# Mutating a minibinder against a transposase DDE domain-containing protein

The target is a transposase DDE domain-containing protein from Gammaproteobacteria.

Target sequence: MDKLVEIFCDVDDFCRFFIPKWEQFCLDNGYRLRRRQGHMYPSEIMTILILFHMSHYRNFKAFYLECLWVYHHHDFPSLLSHTCFVSVAPSVLVPLCSYLTQ

Starting binder sequence: PSAEELKKKIEELAKKAKEAEGDKEKLLETVEDIINILSLVLDFYDEIEAGGYDKEEVRKYLEFLKQLAMILFYVFVALNKVEAEEEKEAKNQ

Here is the predicted structure of the unmutated complex.
């Protein structure tokens, strides 16, 4: 639990720096950043992807439905369905790759 | 996973992403595959960390991550294009 909070805080610090730059880049080039209702923050999306890696799961859909949805729902108040999460993930995965190079 | 296994998976992923162009469902499947392969790339990094940070292995990790990012950006742009065309067709209805 406190490890999840540490990861979220570190990711959130990065996002506060990087997300405005990424959003400006997308605006300048005409790329749309699709956001679902439910208002899941980019830092939450990135944290979930990191949590998947730290789990014993190696299939993201199985992790999402069997572990995240069942045991971690309270940690993510606006948790999206798996299908909706995958549809919004591309807008966050580019920032995530940048985070992981550090 | 071994570096050779990751290289093959990333090559197959790039091929899938190119073949998925124009097909939203296949592009989203590719996103799911990218997420799965990213976790494997991070497994590779964890093994490097445990083994004392061999410089050649770290270089391979960074190259894998770069290749994934390029494929991901391609898919992101392709999804943008397909979704824009869908909105245009919906308005013409």
């Amino acid at each position: 639990m406190d490890k999840l909070v540490e990861i979220f805080c570190d990711v959130d610090d990065f996002c506060r720096f990087f997300i405005p730059k990424w959003e400006q880049f997308c605006l300048d080039n005409g790329y749309r950043l699709r956001r679902r209702q439910g208002h899941m923050y980019p830092s939450e999306i990135m944290t979930i992807l990191i949590l998947f890696h730290m789990s014993h799961y190696r299939n993201f859909k199985a992790f999402y439905l069997e572990c995240l949805w069942v045991y971690h729902h309270h940690d993510f108040p606006s948790l999206l369905s798996h299908t909706c999460f995958v549809s919004v993930a591309p807008s966050v995965l580019v920032p995530l790759c940048s985070y992981l190079t550090q | 996973p071994s570096a050779e296994e990751l290289k093959k998976k990333i090559e197959e992923l790039a091929k899938k992403a190119k073949e998925a162009e124009g097909d939203k469902e296949k592009l989203l499947e590719t996103v799911e595959d990218i997420i799965n392969i990213l976790s494997l790339v991070l497994d590779f990094y964890d093994e490097i960390e445990a083994g004392g940070y061999d410089k050649e292995e770290v270089r391979k990790y960074l190259e894998f991550l770069k290749q994934l990012a390029m494929i991901l950006f391609y898919v992101f742009v392709a999804l943008n294009k397909v979704e824009a065309e869908e909105e245009k067709e919906a308005k013409n209805q």

All structures and binding outcomes here are computed predictions, and none is measured.

## Mutant 1: L72R+E87K

Here L72R+E87K is examined. Predicted binding is diminished, so the starting design is kept. At binder position 72, arginine retains leucine's contacts with target L93 and V94 and adds a hydrogen bond to the target's P90 backbone. E87K removes a salt bridge to target R32. Placing a charge against nonpolar side chains may be costly, but this pair does not separate the two effects.

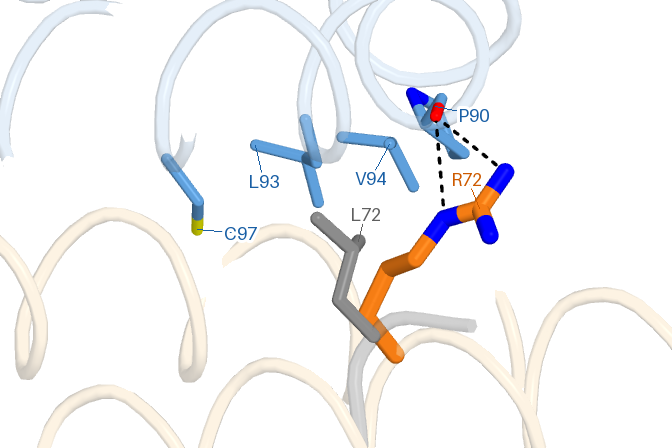
L72R beside target P90, L93, V94 and C97, with the old side chain gray, the new one orange and target residues blue. Only one of the repeated predictions is pictured each time, with dashes for its possible hydrogen bonds; the description keeps to bonds found in a majority of the models.

## Mutant 2: F76W

Under F76W, the modelled interaction is essentially unaffected, and the mutation is set aside. Binder F76 rests against target W22, C26, Y31, L33, P90 and S91. Tryptophan keeps these partners except L33, while binder L79 and N80 lose some packing. The larger ring appears to offer no advantage.

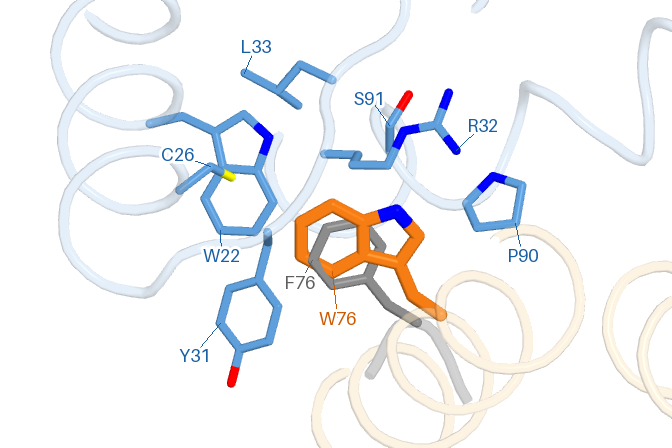
F76W among target residues including W22, Y31 and P90.

## Mutant 3: D46E+F76P

D46E+F76P is evaluated next, and it is predicted to bind about as tightly as the best design so far. Neither mutation is kept. Either acid at binder position 46 hydrogen-bonds to target H53. Proline at 76 retains only target P90 from the ring's broad contact patch. Since proline also tends to disrupt helices, the contacts do not explain this tolerance.

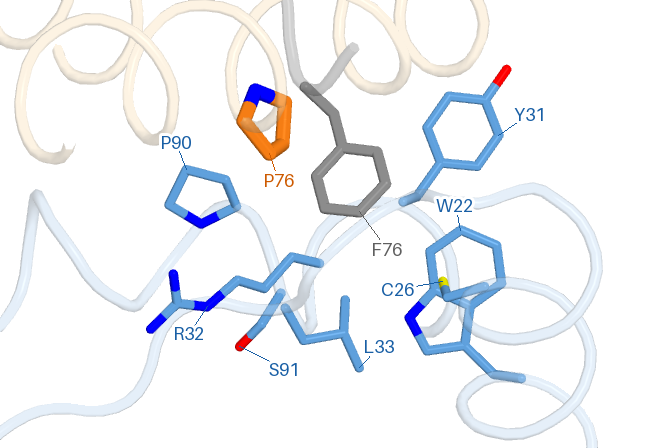
F76P among target residues including W22, Y31 and P90.

## Mutant 4: L42P

Here L42P is examined. It diminishes computed binding and is dropped. Binder L42 lies against target H53 and L100, whereas proline reaches only H53. Binder S39 and D46 also lose hydrogen bonds to that histidine. Proline lacks the amide hydrogen that a helix uses, so it may distort this stretch of the binder's second helix.

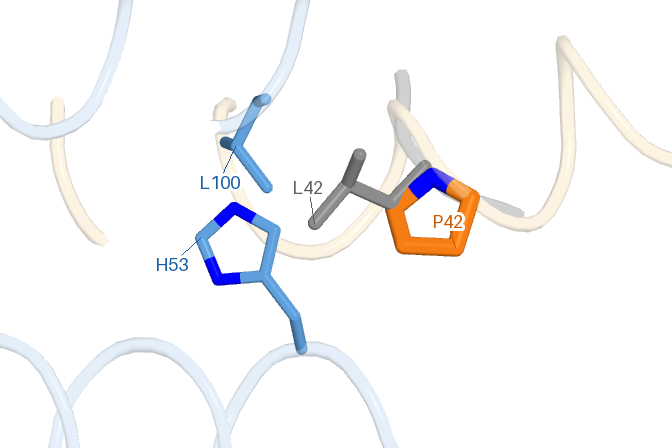
L42P beside target H53 and L100.

## Mutant 5: N36S

Under N36S, the interaction is expected to stay about the same, so asparagine remains. Binder N36 hydrogen-bonds to the backbone of target F60, while the shorter serine only grazes that region. The bond seems to contribute little.

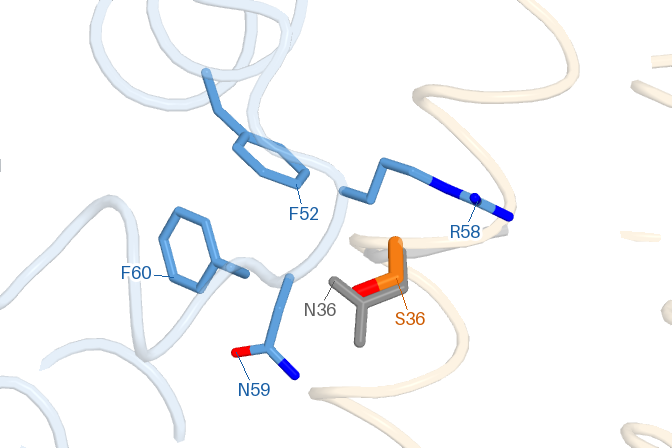
N36S near target F52, R58, N59 and F60.

## Mutant 6: L65M

The mutation under evaluation is L65M, and the result is a tighter predicted binder that becomes the best design so far. Binder L65, in the third helix, touches target L100 and T101. Methionine keeps both and also reaches target C97. Its longer, flexible side chain probably follows this largely nonpolar surface more closely.

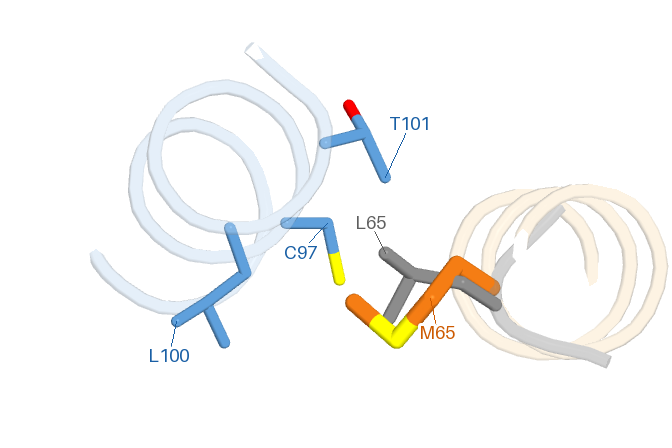
L65M beside target C97, L100 and T101.

## Mutant 7: V31T+Y45K

Here V31T+Y45K is examined. Predicted binding is enhanced, and both mutations are carried forward. At binder position 31, threonine resembles valine in shape and likewise meets target V86 and P90. Neither tyrosine nor lysine at 45 makes a lasting target contact. Binder E32 gains packing against target V86, while binder E83 loses packing against target R34. These shifts do not clearly explain the gain, and neither mutation can be credited alone.

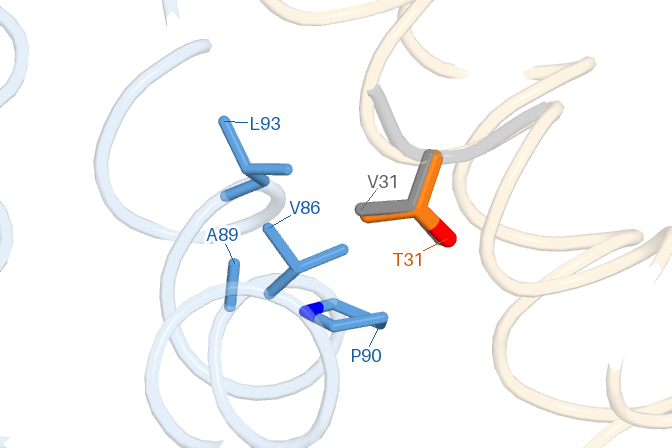
V31T near target V86, A89, P90 and L93.

## Mutant 8: L72G

Under L72G, the modelled interaction is favoured, and glycine is adopted. Binder L72 sits against target L93 and V94, whereas glycine only skims P90 and L93. New contacts appear elsewhere: binder I34, L38 and Y61 meet target L93, L96 and T101, respectively, although binder I35 leaves L93. Removing the side chain may let the binder's helices settle better around the target helix.

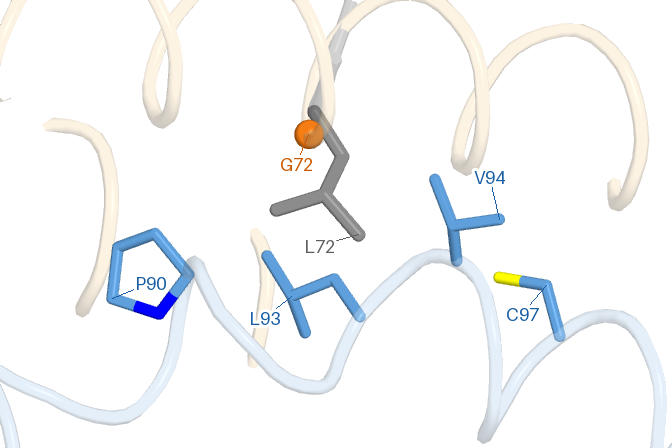
L72G beside target P90, L93, V94 and C97.

## Mutant 9: E87S

E87S is evaluated, and its expected binding is about as tight as that of the best design so far. It is not retained. Binder E87 forms a salt bridge with target R32, which serine scarcely reaches. That pairing appears dispensable, which suggests that L72R was the main liability in mutant 1.

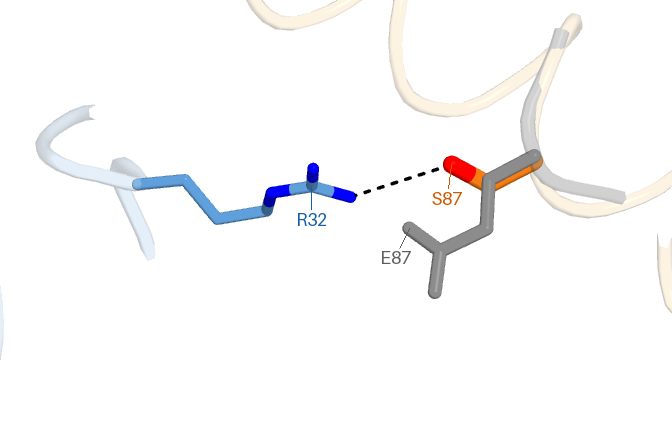
E87S near target R32.

## Mutant 10: I35M

Here I35M is examined. Computed binding is essentially unaffected, and isoleucine stays. Binder I35 nestles against target L49, F52 and F60. Methionine loses F52 but keeps the others, perhaps covering enough of this hydrophobic patch to substitute.

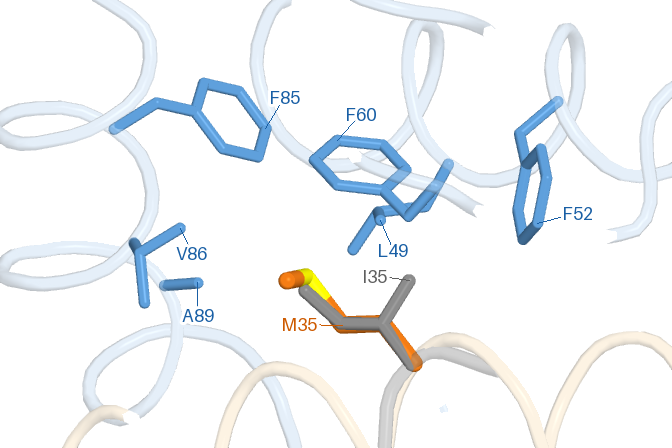
I35M among target residues including L49, F52 and F60.

## Mutant 11: G72F

Under G72F, the predicted interaction is strongly disfavoured, so glycine is kept. Where binder G72 hardly meets the target, phenylalanine presses on target L93 and C97. Meanwhile, binder I34, Y61 and V75 lose their packing against target L93, T101 and P90, respectively. The rigid ring probably props the surfaces apart. Limited room would also fit the results with leucine and arginine.

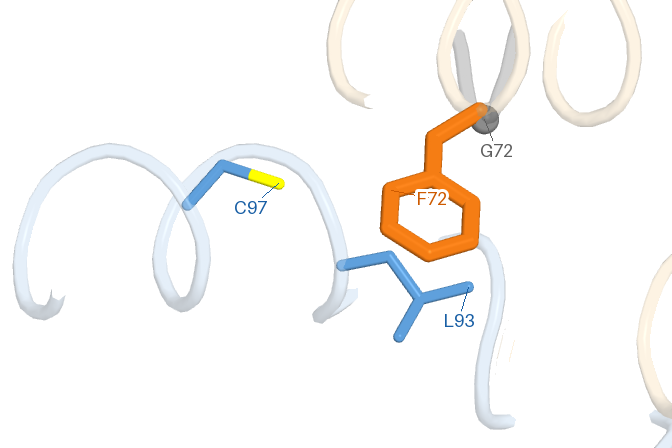
G72F beside target L93 and C97.

## Mutant 12: F73M

The mutation being evaluated is F73M, and predicted affinity roughly matches the best design so far, which stands. Like binder F73, methionine contacts target W22, F25, Y31 and V94. Nonpolar bulk seems sufficient here, even without a ring.

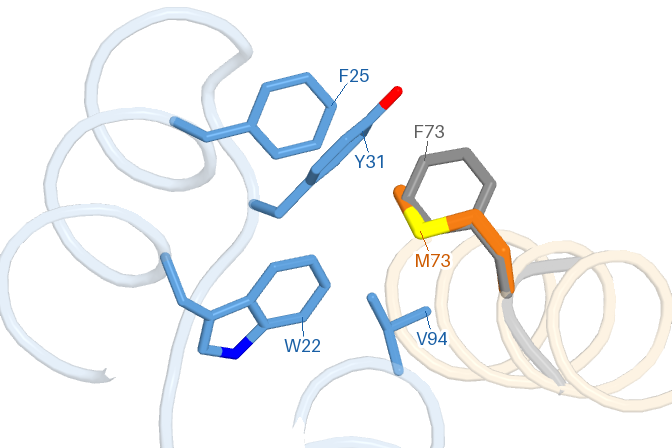
F73M among target W22, F25, Y31 and V94.

## Mutant 13: E32K

Here E32K is examined. Modelled binding changes little, and the mutation is not adopted. Binder E32 touches target F60 and hydrogen-bonds to target H82 and the K61 backbone. Lysine trades these for contact with target V86, while binder D43 gains a hydrogen bond to target H53. The gains may offset the losses.

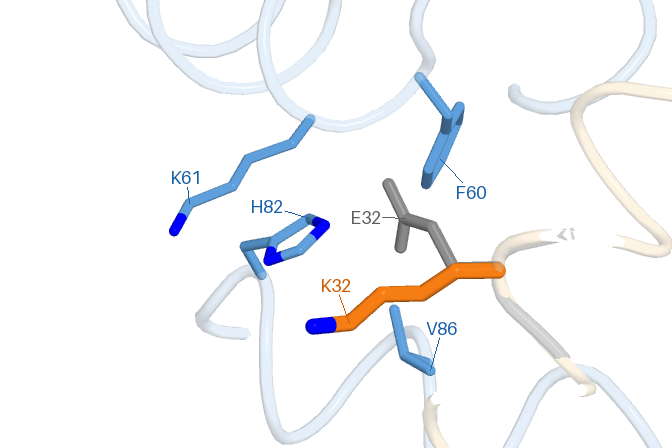
E32K near target F60, K61, H82 and V86.

## Mutant 14: Y61E

Under Y61E, the interaction is predicted to be largely unaffected, so tyrosine remains. Binder Y61 hydrogen-bonds to the backbone of target L100 and leans on T101, whereas glutamate has no stable partner. Binder K45 now bonds to that same backbone, possibly compensating.

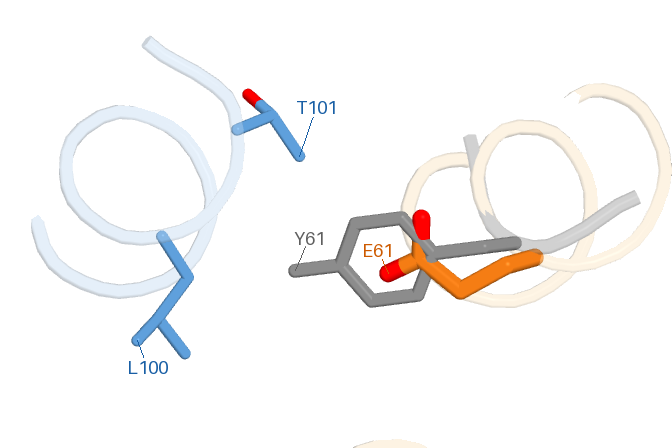
Y61E near target L100 and T101.

## Mutant 15: S39A+A69G

S39A+A69G is evaluated, and it is expected to bind about as tightly as the best design so far. Neither mutation is kept. At binder position 39, alanine gives up serine's hydrogen bonds to target H53 but fits against target F52, H53 and R58. A69G loosens contact with target C97. A new hydrogen bond from binder D43 to target H53 may help balance these losses.

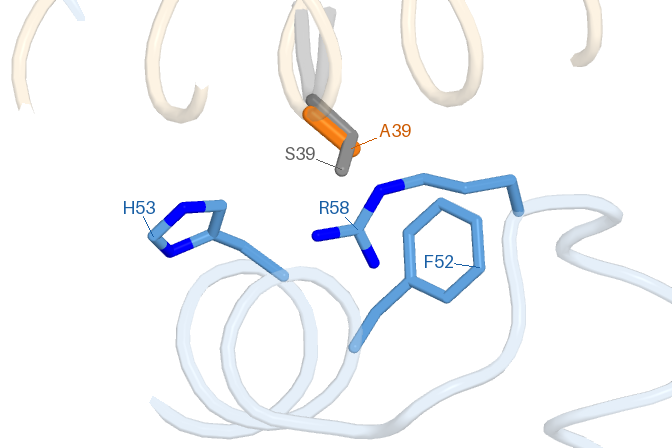
S39A beside target F52, H53 and R58.

## Mutant 16: L28V+A69S

Here L28V+A69S is examined. Predicted binding is about the same, and the pair is set aside. Binder position 28 still touches target V86 and S87, and position 69 still touches target C97. These modest changes apparently preserve the fit.

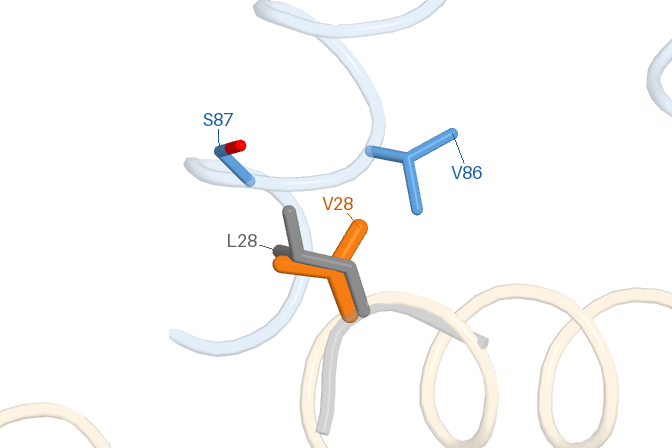
L28V beside target V86 and S87.

## Mutant 17: D43N+Y61F

Under D43N+Y61F, the computed interaction is essentially unaffected, and neither mutation is retained. D43N exchanges a salt bridge with target R58 for a hydrogen bond to target H53. Y61F removes the hydroxyl, and with it the bond to the target's L100 backbone. Neither original interaction appears essential.

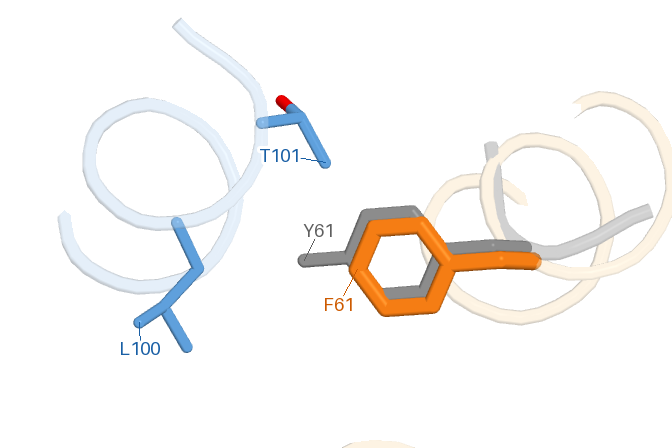
Y61F near target L100 and T101.

## Mutant 18: E87D

E87D is evaluated, and predicted binding is about as tight as in the best design so far, so glutamate stays. Although shorter, aspartate keeps the negative charge and the salt bridge to target R32.

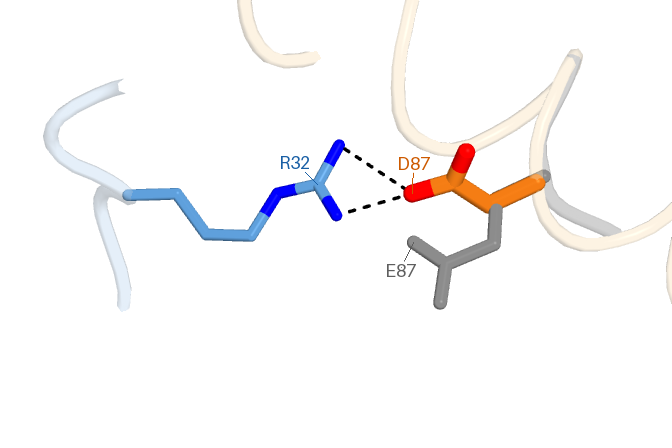
E87D near target R32.

## What this target wants from a binder

The best design overall is mutant 8, which carries V31T+Y45K+L65M+L72G. It is predicted to bind far better than the starting design, and its interface is modelled with confidence.

Final binder sequence: PSAEELKKKIEELAKKAKEAEGDKEKLLETTEDIINILSLVLDFKDEIEAGGYDKEEVRKYLEFMKQLAMIGFYVFVALNKVEAEEEKEAKNQ

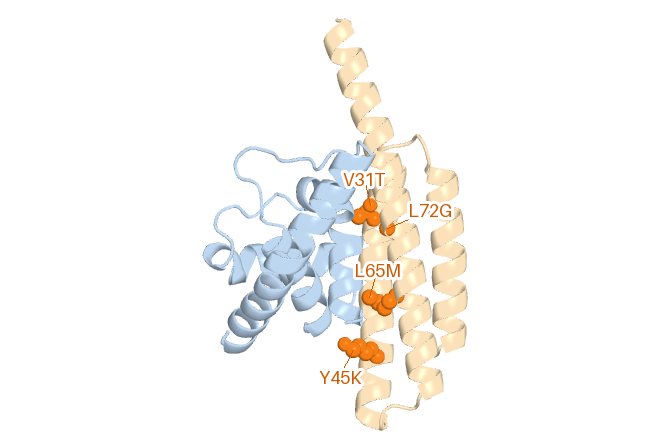
The final complex, with the target pale blue, the binder pale orange and side chains that differ from the start as orange spheres.

The predictions favour a largely hydrophobic face built from the binder's second and third helices. Binder I35 covers target L49, F52 and F60, while binder L38 and L42 meet target L100. Binder F73 and F76 face the aromatic patch around target W22 and Y31. Methionine serves about equally well at 35 or 73, and 76 is unexpectedly tolerant.

The clearest predicted preferences are for methionine at binder position 65, reaching target C97, and glycine at 72, apparently leaving room for the target helix around L93. Binder T31 and K45 are favoured as a pair. Polar contacts from binder positions 32, 36, 39, 43, 61 and 87 can be traded or lost with little predicted effect, although they were never all removed together.

The predictions argue against bulk at binder position 72, especially phenylalanine, and against proline at 42, where an intact helix probably positions the residues facing target H53.